Redesigning a nanobody against the protein Syd

Our target is the protein Syd from Alteromonadaceae, or possibly one domain of it.

Target sequence: MENIVQQSLHKLMRDLQQAAASHPALMTTEFEAELASPCYVGNASQGEPCTWQPVPMEGEYTFANIENALHITLNEQFCKFFTTYWSFNLPVKAEQGNCELLQVCSEEDFERLQQNLIGHLLMKQRLKQPPTLFFGLTDEDDFILSVDNASGEVVLEQVGKLPTRCLAPDLATFIDGLTPAV

The site combines a helical surface, neighbouring strands and several loops, with hydrophobic side chains lying among charged ones. The binder is a nanobody of 125 residues, and both chains are numbered sequentially, without an antibody numbering scheme.

Starting nanobody: EVQLVESGGGLVEAGGSLRLSCVASGLTLSRYASAWFRQVPGQEREFVSHISRKGDRTYYADSVKGRFTISRDNAKNAMYLQMNELKPDDTAVYYCAAGQGDIYVALLAEKYDFWGQGTQVTVSS

Folding the sequences together gives this model.
Amino acid sequence: MENIVQQSLHKLMRDLQQAAASHPALMTTEFEAELASPCYVGNASQGEPCTWQPVPMEGEYTFANIENALHITLNEQFCKFFTTYWSFNLPVKAEQGNCELLQVCSEEDFERLQQNLIGHLLMKQRLKQPPTLFFGLTDEDDFILSVDNASGEVVLEQVGKLPTRCLAPDLATFIDGLTPAV
Amino acid sequence: EVQLVESGGGLVEAGGSLRLSCVASGLTLSRYASAWFRQVPGQEREFVSHISRKGDRTYYADSVKGRFTISRDNAKNAMYLQMNELKPDDTAVYYCAAGQGDIYVALLAEKYDFWGQGTQVTVSS
Repeated sequence: MENIVQQSLHKLMRDLQQAAASHPALMTTEFEAELASPCYVGNASQGEPCTWQPVPMEGEYTFANIENALHITLNEQFCKFFTTYWSFNLPVKAEQGNCELLQVCSEEDFERLQQNLIGHLLMKQRLKQPPTLFFGLTDEDDFILSVDNASGEVVLEQVGKLPTRCLAPDLATFIDGLTPAV
Repeated sequence: EVQLVESGGGLVEAGGSLRLSCVASGLTLSRYASAWFRQVPGQEREFVSHISRKGDRTYYADSVKGRFTISRDNAKNAMYLQMNELKPDDTAVYYCAAGQGDIYVALLAEKYDFWGQGTQVTVSS
């Protein structure tokens, strides 16, 4: 049974792909052969612009190693959000302004996401703050978008500080309100 | 051998400016997130500023926001800290650092694998 956040993400991916017909930069990124991303389309030379497309993530990718190491259960919508597609980051527009949703473009990138998430969660523990799960970047460099792990709410968080605003009741609802950043 | 070498420190009057440089050898800075930390004797290292691996996002400690600017020049394999409106409280040894963590762990000194030896900045009143 597909999680509701995956349905929200499928719609957003279709919207981005449709918008890219008129705004190709939405789905163009620098080619980096070392990434070994399945998302690249066509032939490109190192460092040159390359079209990309999201690719359904096949195989069994989970956050079980983090959950076991930190004795924590991660929010299910967050986990499905990062394990549905291989993709580059998604340029989107929220009610509050432009933002960029994180994705993972390769297995190496998934490992990097996990290392950063572990570091972030340990930082929250050290600061005696509740765990949050980052998933996006805002127009302001030090403000990020996170899921509050206990409540499932999408929150605006400044790095190193407690979240300041609730933006949506859950990740799927937040994604449903997004449009491509044209 | 990996080496990060800071320069540009010195004595400056309050309200003045300095530009710190950090040149890397033995590693390619564009593959790492980069940061500046500072330390006053007897205190723990304090986060100052961070620039992401791609160079497209920056983060600053509240005490320096608006006055300091981090930047990076990948062609020169160097990072910089432009320090304006200096205050006596900015007096410290400044360290550049590089590591694999991104903005989400920018505050954590242990997420930076490579460190310079430091450059002294002294701000007189």

Nothing here is measured: every structure and every effect on binding is a computational prediction. At the outset, the binder's CDR2 loop lies against target D141, D142 and V159, while CDR3 reaches from target N116 and M123 across to F134. Each step alters the incumbent, the best design so far, and is compared with it. Substitutions always refer to the binder.

We begin with T58A+L107F. In CDR2, T58 hydrogen-bonds to target D141 through both backbone and side chain, and in CDR3, L107 rests on target V159. The verdict is neutral for predicted binding, so the starting design stays. Alanine keeps only the backbone bond, while phenylalanine extends to target M123 and G160. A loss and a gain may cancel, or neither may matter much.

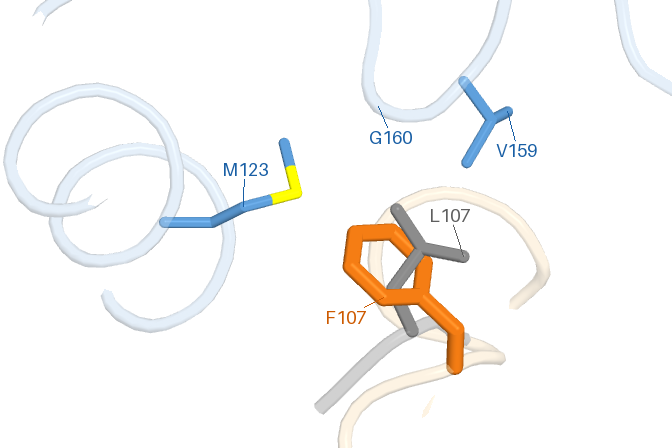
L107F beside target M123, V159 and G160, with the old side chain in gray, the new one in orange and target residues in blue. Each close-up shows one of several predicted models, with close polar atoms joined by dashes; the text goes by what most predictions agree on, which may be fewer bonds.

Next comes L107Y+L108V, replacing the leucines that touch target V159 and M123, respectively. This variant is predicted to bind more strongly, and it becomes the incumbent. Tyrosine spans target M123, V159 and G160, and valine keeps the contact with M123. A broad ring beside a smaller neighbour may fit this surface better, though we cannot divide the credit.

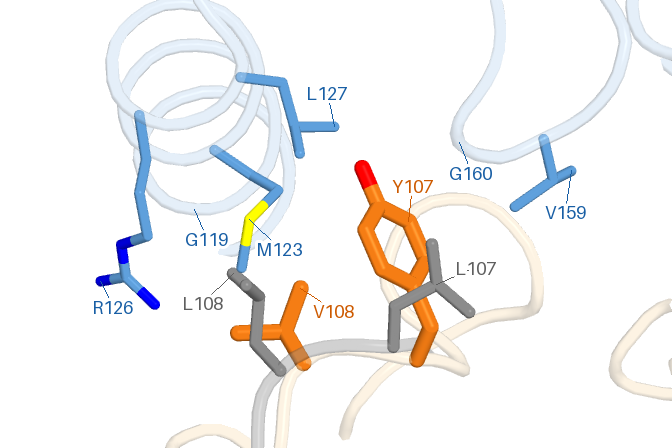
L107Y+L108V with target G119, M123, R126, L127, V159 and G160.

Y104F removes the hydroxyl from a CDR3 ring that sits among target L102, F134, L137 and I144. Predicted binding holds steady, and tyrosine stays. Phenylalanine touches the same residues, and binder R57 gains a salt bridge to target D141. The hydroxyl seems to add little in this hydrophobic patch.

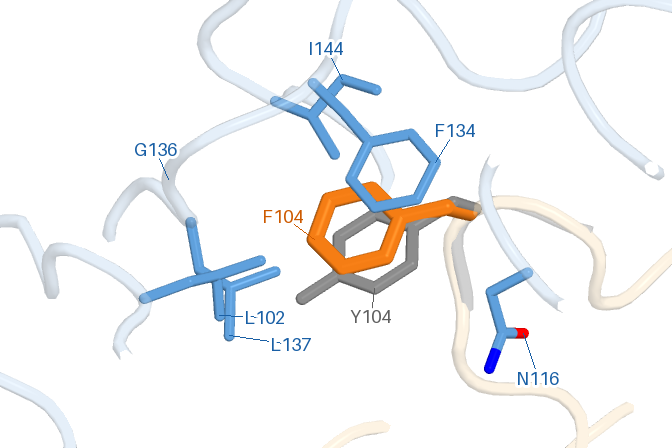
Y104F with target L102, N116, F134, G136, L137 and I144.

Now consider D102K+I103G in CDR3. D102 forms a salt bridge with target R112 and a backbone hydrogen bond with N116, while I103 only grazes target L137, D141, I144 and V159. Once these substitutions are in, the modelled interaction weakens sharply, and we discard them. No reliable pose emerges, so there are no new contacts to read. Lysine could repel target R112, and glycine could loosen the loop, but neither is tested alone.

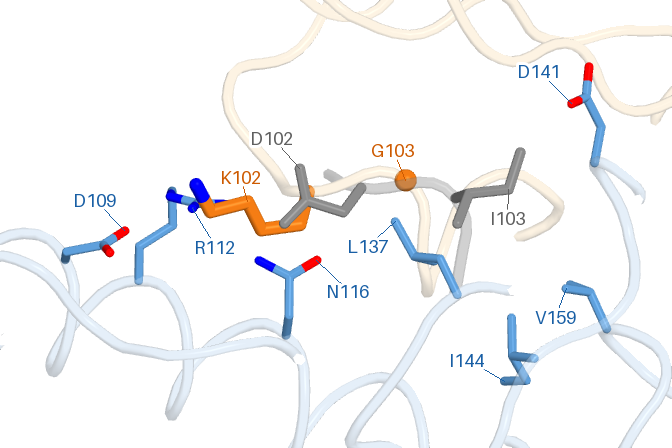
D102K+I103G laid onto the earlier design's pose, with target D109, R112, N116, L137, D141, I144 and V159.

Y59L+Y104M replaces two tyrosines. Y59, in CDR2, lies on target D142 and V159 and hydrogen-bonds to the V159 backbone, while Y104 occupies the patch around target F134. The change is predicted to stabilize binding, and both substitutions carry forward. Leucine keeps the packing without the hydrogen bond, methionine settles on target F134, and binder R57 gains a salt bridge to target D141. Direct contacts actually shrink, so perhaps the less bulky side chains let the loops seat more comfortably.

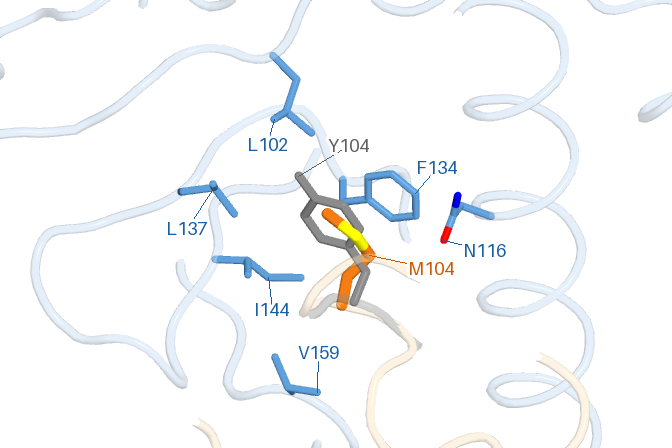
Y104M with target L102, N116, F134, L137, I144 and V159.

I103S puts a small polar residue where isoleucine brushes target L137, D141, I144 and V159. The variant is expected to bind about as strongly as the incumbent, which remains. Serine just reaches target V159, and binder R57 loses its bridge to target D141. Neither that bridge nor the bulk of isoleucine appears essential here.

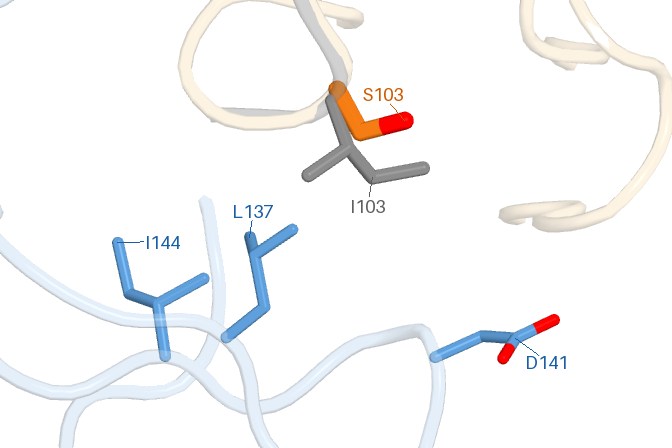
I103S with target L137, D141 and I144.

K111V replaces a CDR3 lysine that hydrogen-bonds to the backbone of target Q115. Predicted binding improves, and valine joins the incumbent, although it makes no lasting contact with the target. Binder Q100 now lies against target R112 and forms a backbone hydrogen bond with N116. Binder R57 gains a salt bridge to target E100 while giving up bonds to the E140 and D141 backbone. The benefit is probably indirect, through a shift in how the loops sit.

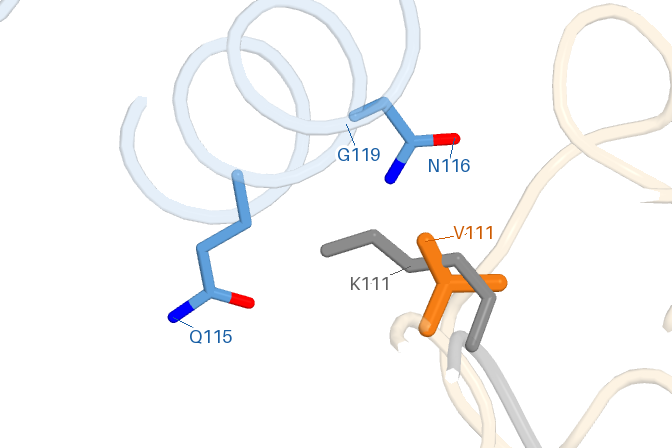
K111V with target Q115, N116 and G119.

In Q100N+Y107H, the outgoing glutamine touches target R112 and N116, and the tyrosine covers target M123, V159 and G160. With both introduced, the modelled interaction is essentially unaltered, and the incumbent stands. Asparagine and histidine reproduce those contacts, suggesting that a shorter amide and a smaller ring can do the same jobs.

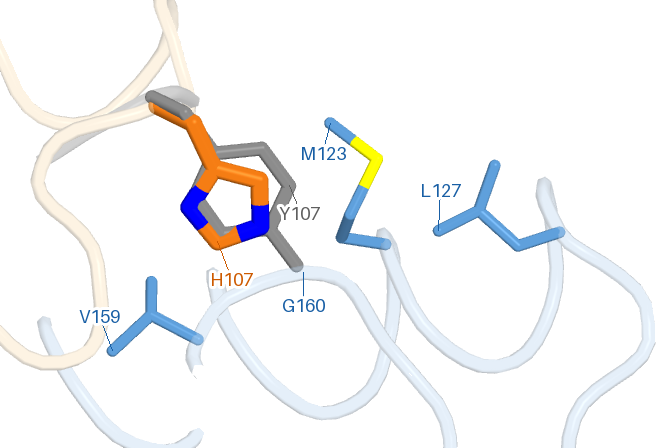
Y107H with target M123, L127, V159 and G160.

M104F replaces the methionine, which now rests on target F134 and I144. We get a destabilizing verdict for predicted binding, and methionine stays. The ring adds contacts with target L102 and L137, but binder R57 loses its bridge to target E100. Extra bulk here may disturb the neighbouring CDR2 interaction, so touching more of the target need not help.

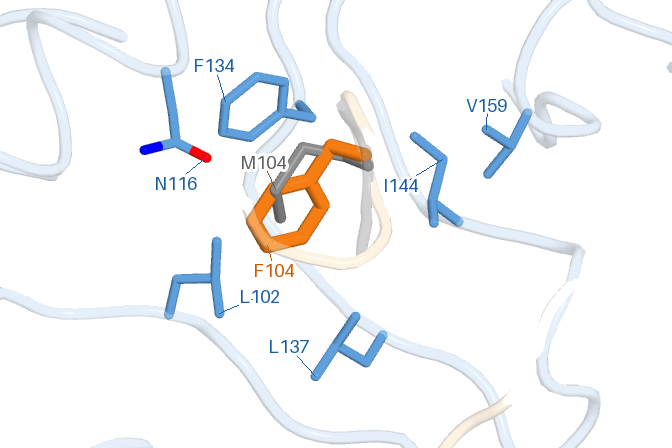
M104F with target L102, N116, F134, L137, I144 and V159.

M104A+E110Y shortens that same methionine and replaces the CDR3 glutamate paired with target R126. This variant is predicted to bind as well as the incumbent, and is not adopted. Alanine still touches target F134 and I144, binder V105 also reaches F134, and tyrosine trades the salt bridge for contact with target G119. The patch apparently accepts a small residue, though the two substitutions could be offsetting each other.

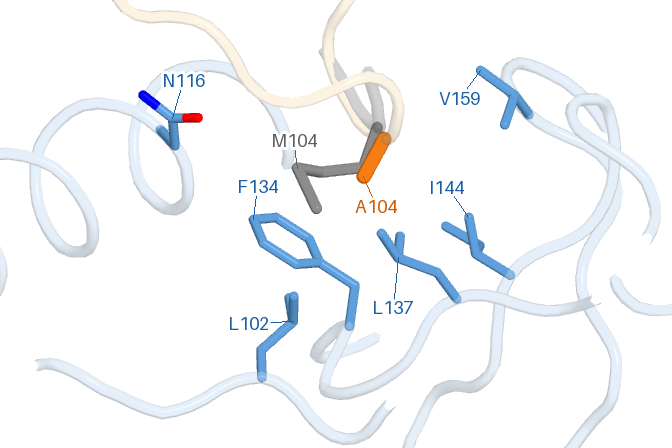
M104A with target L102, N116, F134, L137, I144 and V159.

M104F+Y107F changes the methionine on target F134 and I144 and the tyrosine on target M123, V159 and G160. Predicted binding worsens greatly, and the pair is dropped. F104 again spreads to target L102 and L137, and binder R57 again loses target E100, turning to the E140 and D141 backbone. The fall exceeds that of M104F alone, hinting that the tyrosine hydroxyl helps in this setting. The contacts do not show how, since F107 keeps the same partners.

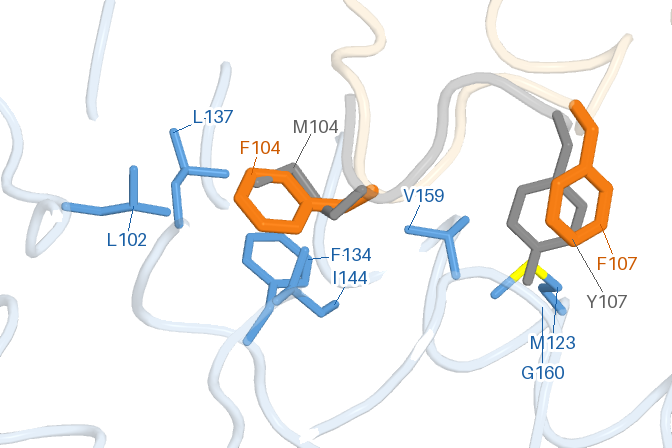
M104F+Y107F with target L102, M123, F134, L137, I144, V159 and G160.

T58Y enlarges a residue that now holds target D141 only through its backbone. After this substitution, the computed interaction stays much as it was, and threonine remains. Tyrosine makes the same backbone bond, which plausibly explains why very different side chains are tolerated here.

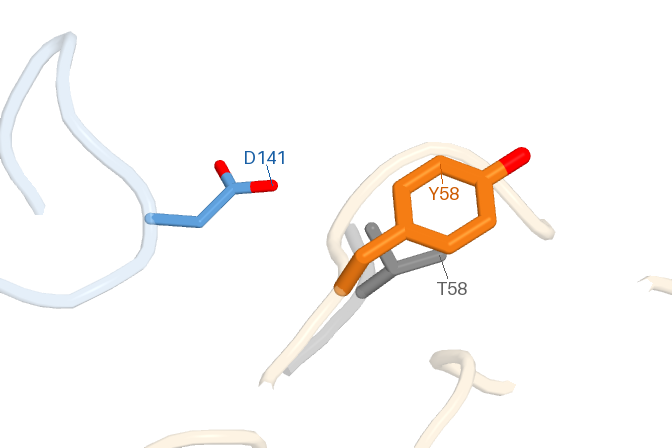
T58Y with target D141.

D56E+Y107E alters a CDR2 aspartate at the fringe of target D141 and the tyrosine over target M123, V159 and G160. The pair comes out neutral for predicted binding, leaving the incumbent in place. Both glutamates only skim those partners, while binder K54 gains a salt bridge to target E32. That bridge may compensate for the lost packing, or the ring may be dispensable in this setting.

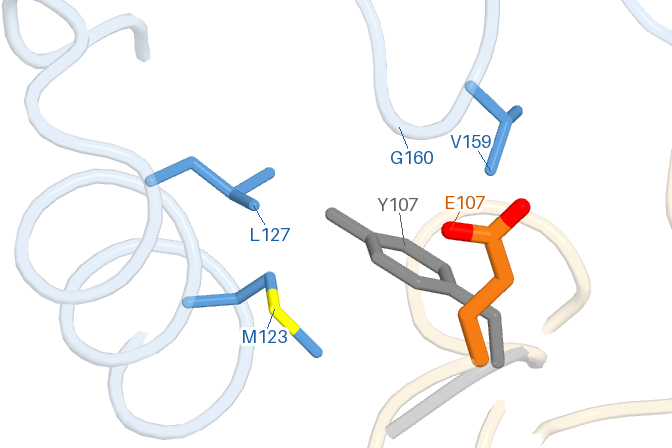
Y107E with target M123, L127, V159 and G160.

Next is R57N+V105L. R57 forms salt bridges with target E100 and D141, lies against L137 and hydrogen-bonds to the T138 backbone. V105 sits on target N116 and H120. The variant is predicted to bind far less strongly, and we set it aside. Asparagine hardly reaches target L137 and D141, leucine adds target G119, and binder Q100 slips off target R112. Losing the arginine's network is a likely cause, though the larger leucine may contribute.

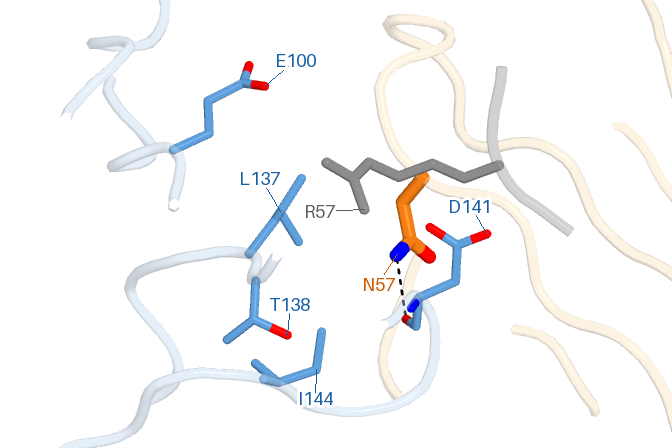
R57N with target E100, L137, T138, D141 and I144.

R57G removes that arginine alone, with its links to target E100, L137, T138 and D141. Predicted binding worsens, so arginine stays. Glycine retains only a faint contact with target D141. This supports the idea that a long, positive side chain suits this acidic part of the site.

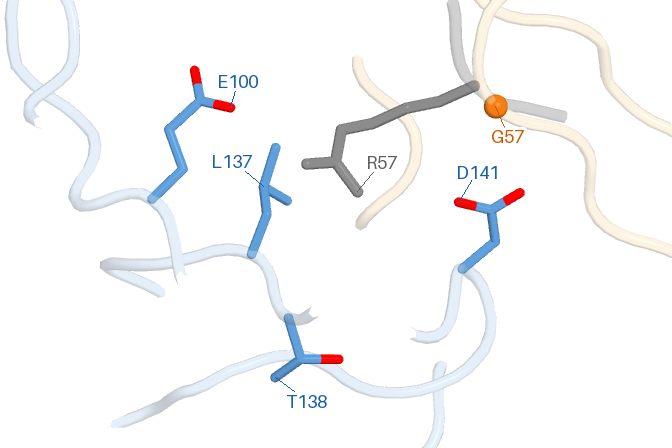
R57G with target E100, L137, T138 and D141.

L59Y+M104F puts rings where leucine touches target D142 and V159 and methionine touches target F134 and I144. Once both are present, the modelled interaction weakens markedly, and neither is kept. Tyrosine recovers its bond to the target V159 backbone and phenylalanine adds target L102, G136 and L137, but the bridge from binder R57 to target E100 disappears. Because the loss exceeds that of M104F alone, leucine seems preferable at 59, at least alongside F104.

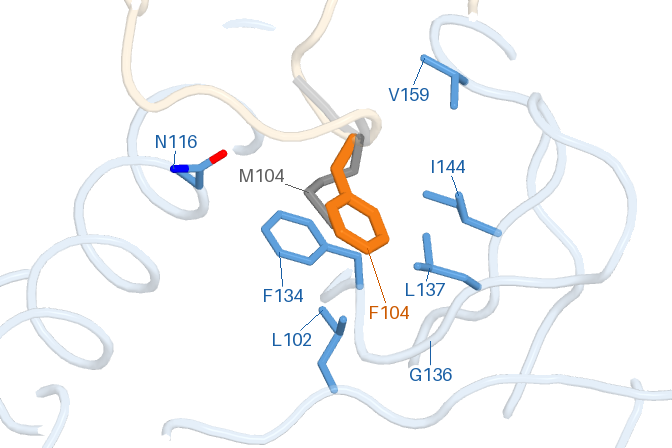
M104F with target L102, N116, F134, G136, L137, I144 and V159.

M104F+Y107E replaces the methionine on target F134 and I144 and the tyrosine on target M123, V159 and G160. The prediction is strongly destabilizing for binding, and the incumbent holds. Phenylalanine broadens its contacts, binder R57 loses target E100, and glutamate makes only glancing contact. Giving up the tyrosine, tolerated earlier alongside D56E, seems costly when position 104 carries a ring.

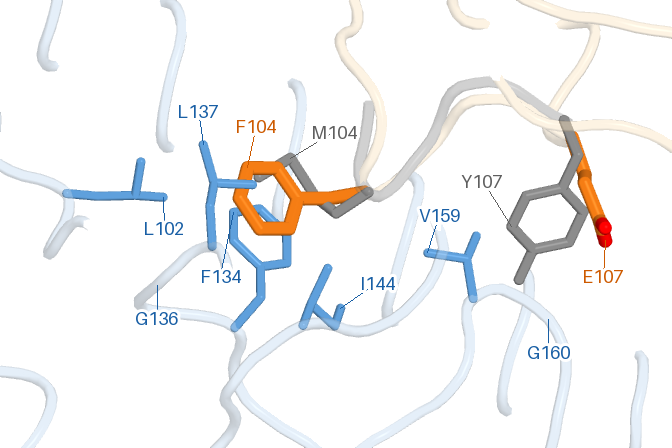
M104F+Y107E with target L102, F134, G136, L137, I144, V159 and G160.

The best design overall therefore carries Y59L+Y104M+L107Y+L108V+K111V. It is predicted to bind far better than the start, with a confidently modelled interface.

Final nanobody: EVQLVESGGGLVEAGGSLRLSCVASGLTLSRYASAWFRQVPGQEREFVSHISRKGDRTLYADSVKGRFTISRDNAKNAMYLQMNELKPDDTAVYYCAAGQGDIMVAYVAEVYDFWGQGTQVTVSS

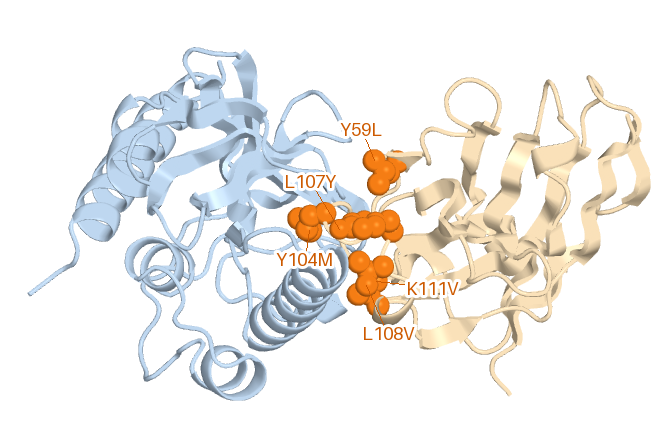
The final complex, with the target in pale blue, the binder in pale orange and side chains that differ from the start as orange spheres.

So what does this target want? In CDR2, the predictions favor arginine at binder 57, reaching target E100 and D141, and leucine at 59 against target V159. In CDR3, they favor a flexible hydrophobic residue such as methionine at 104 against target F134 and I144, and valine over lysine at 111. Tyrosine at 107 and valine at 108 are favored as a pair over target M123, although 107 accepts alternatives in some combinations. Binder 58 and 103 look permissive. Salt bridges from binder R31, D62 and K65 to target E34, K161 and D142, respectively, are present in both the starting and final models, but their value is untested.

The predictions argue against shortening binder R57, against combining a positive charge at 102 with glycine at 103, and against phenylalanine at 104 in the final design, especially with tyrosine restored at 59 or removed from 107. They favor side chains that let both loops sit well together, even when a larger one would touch more of the target.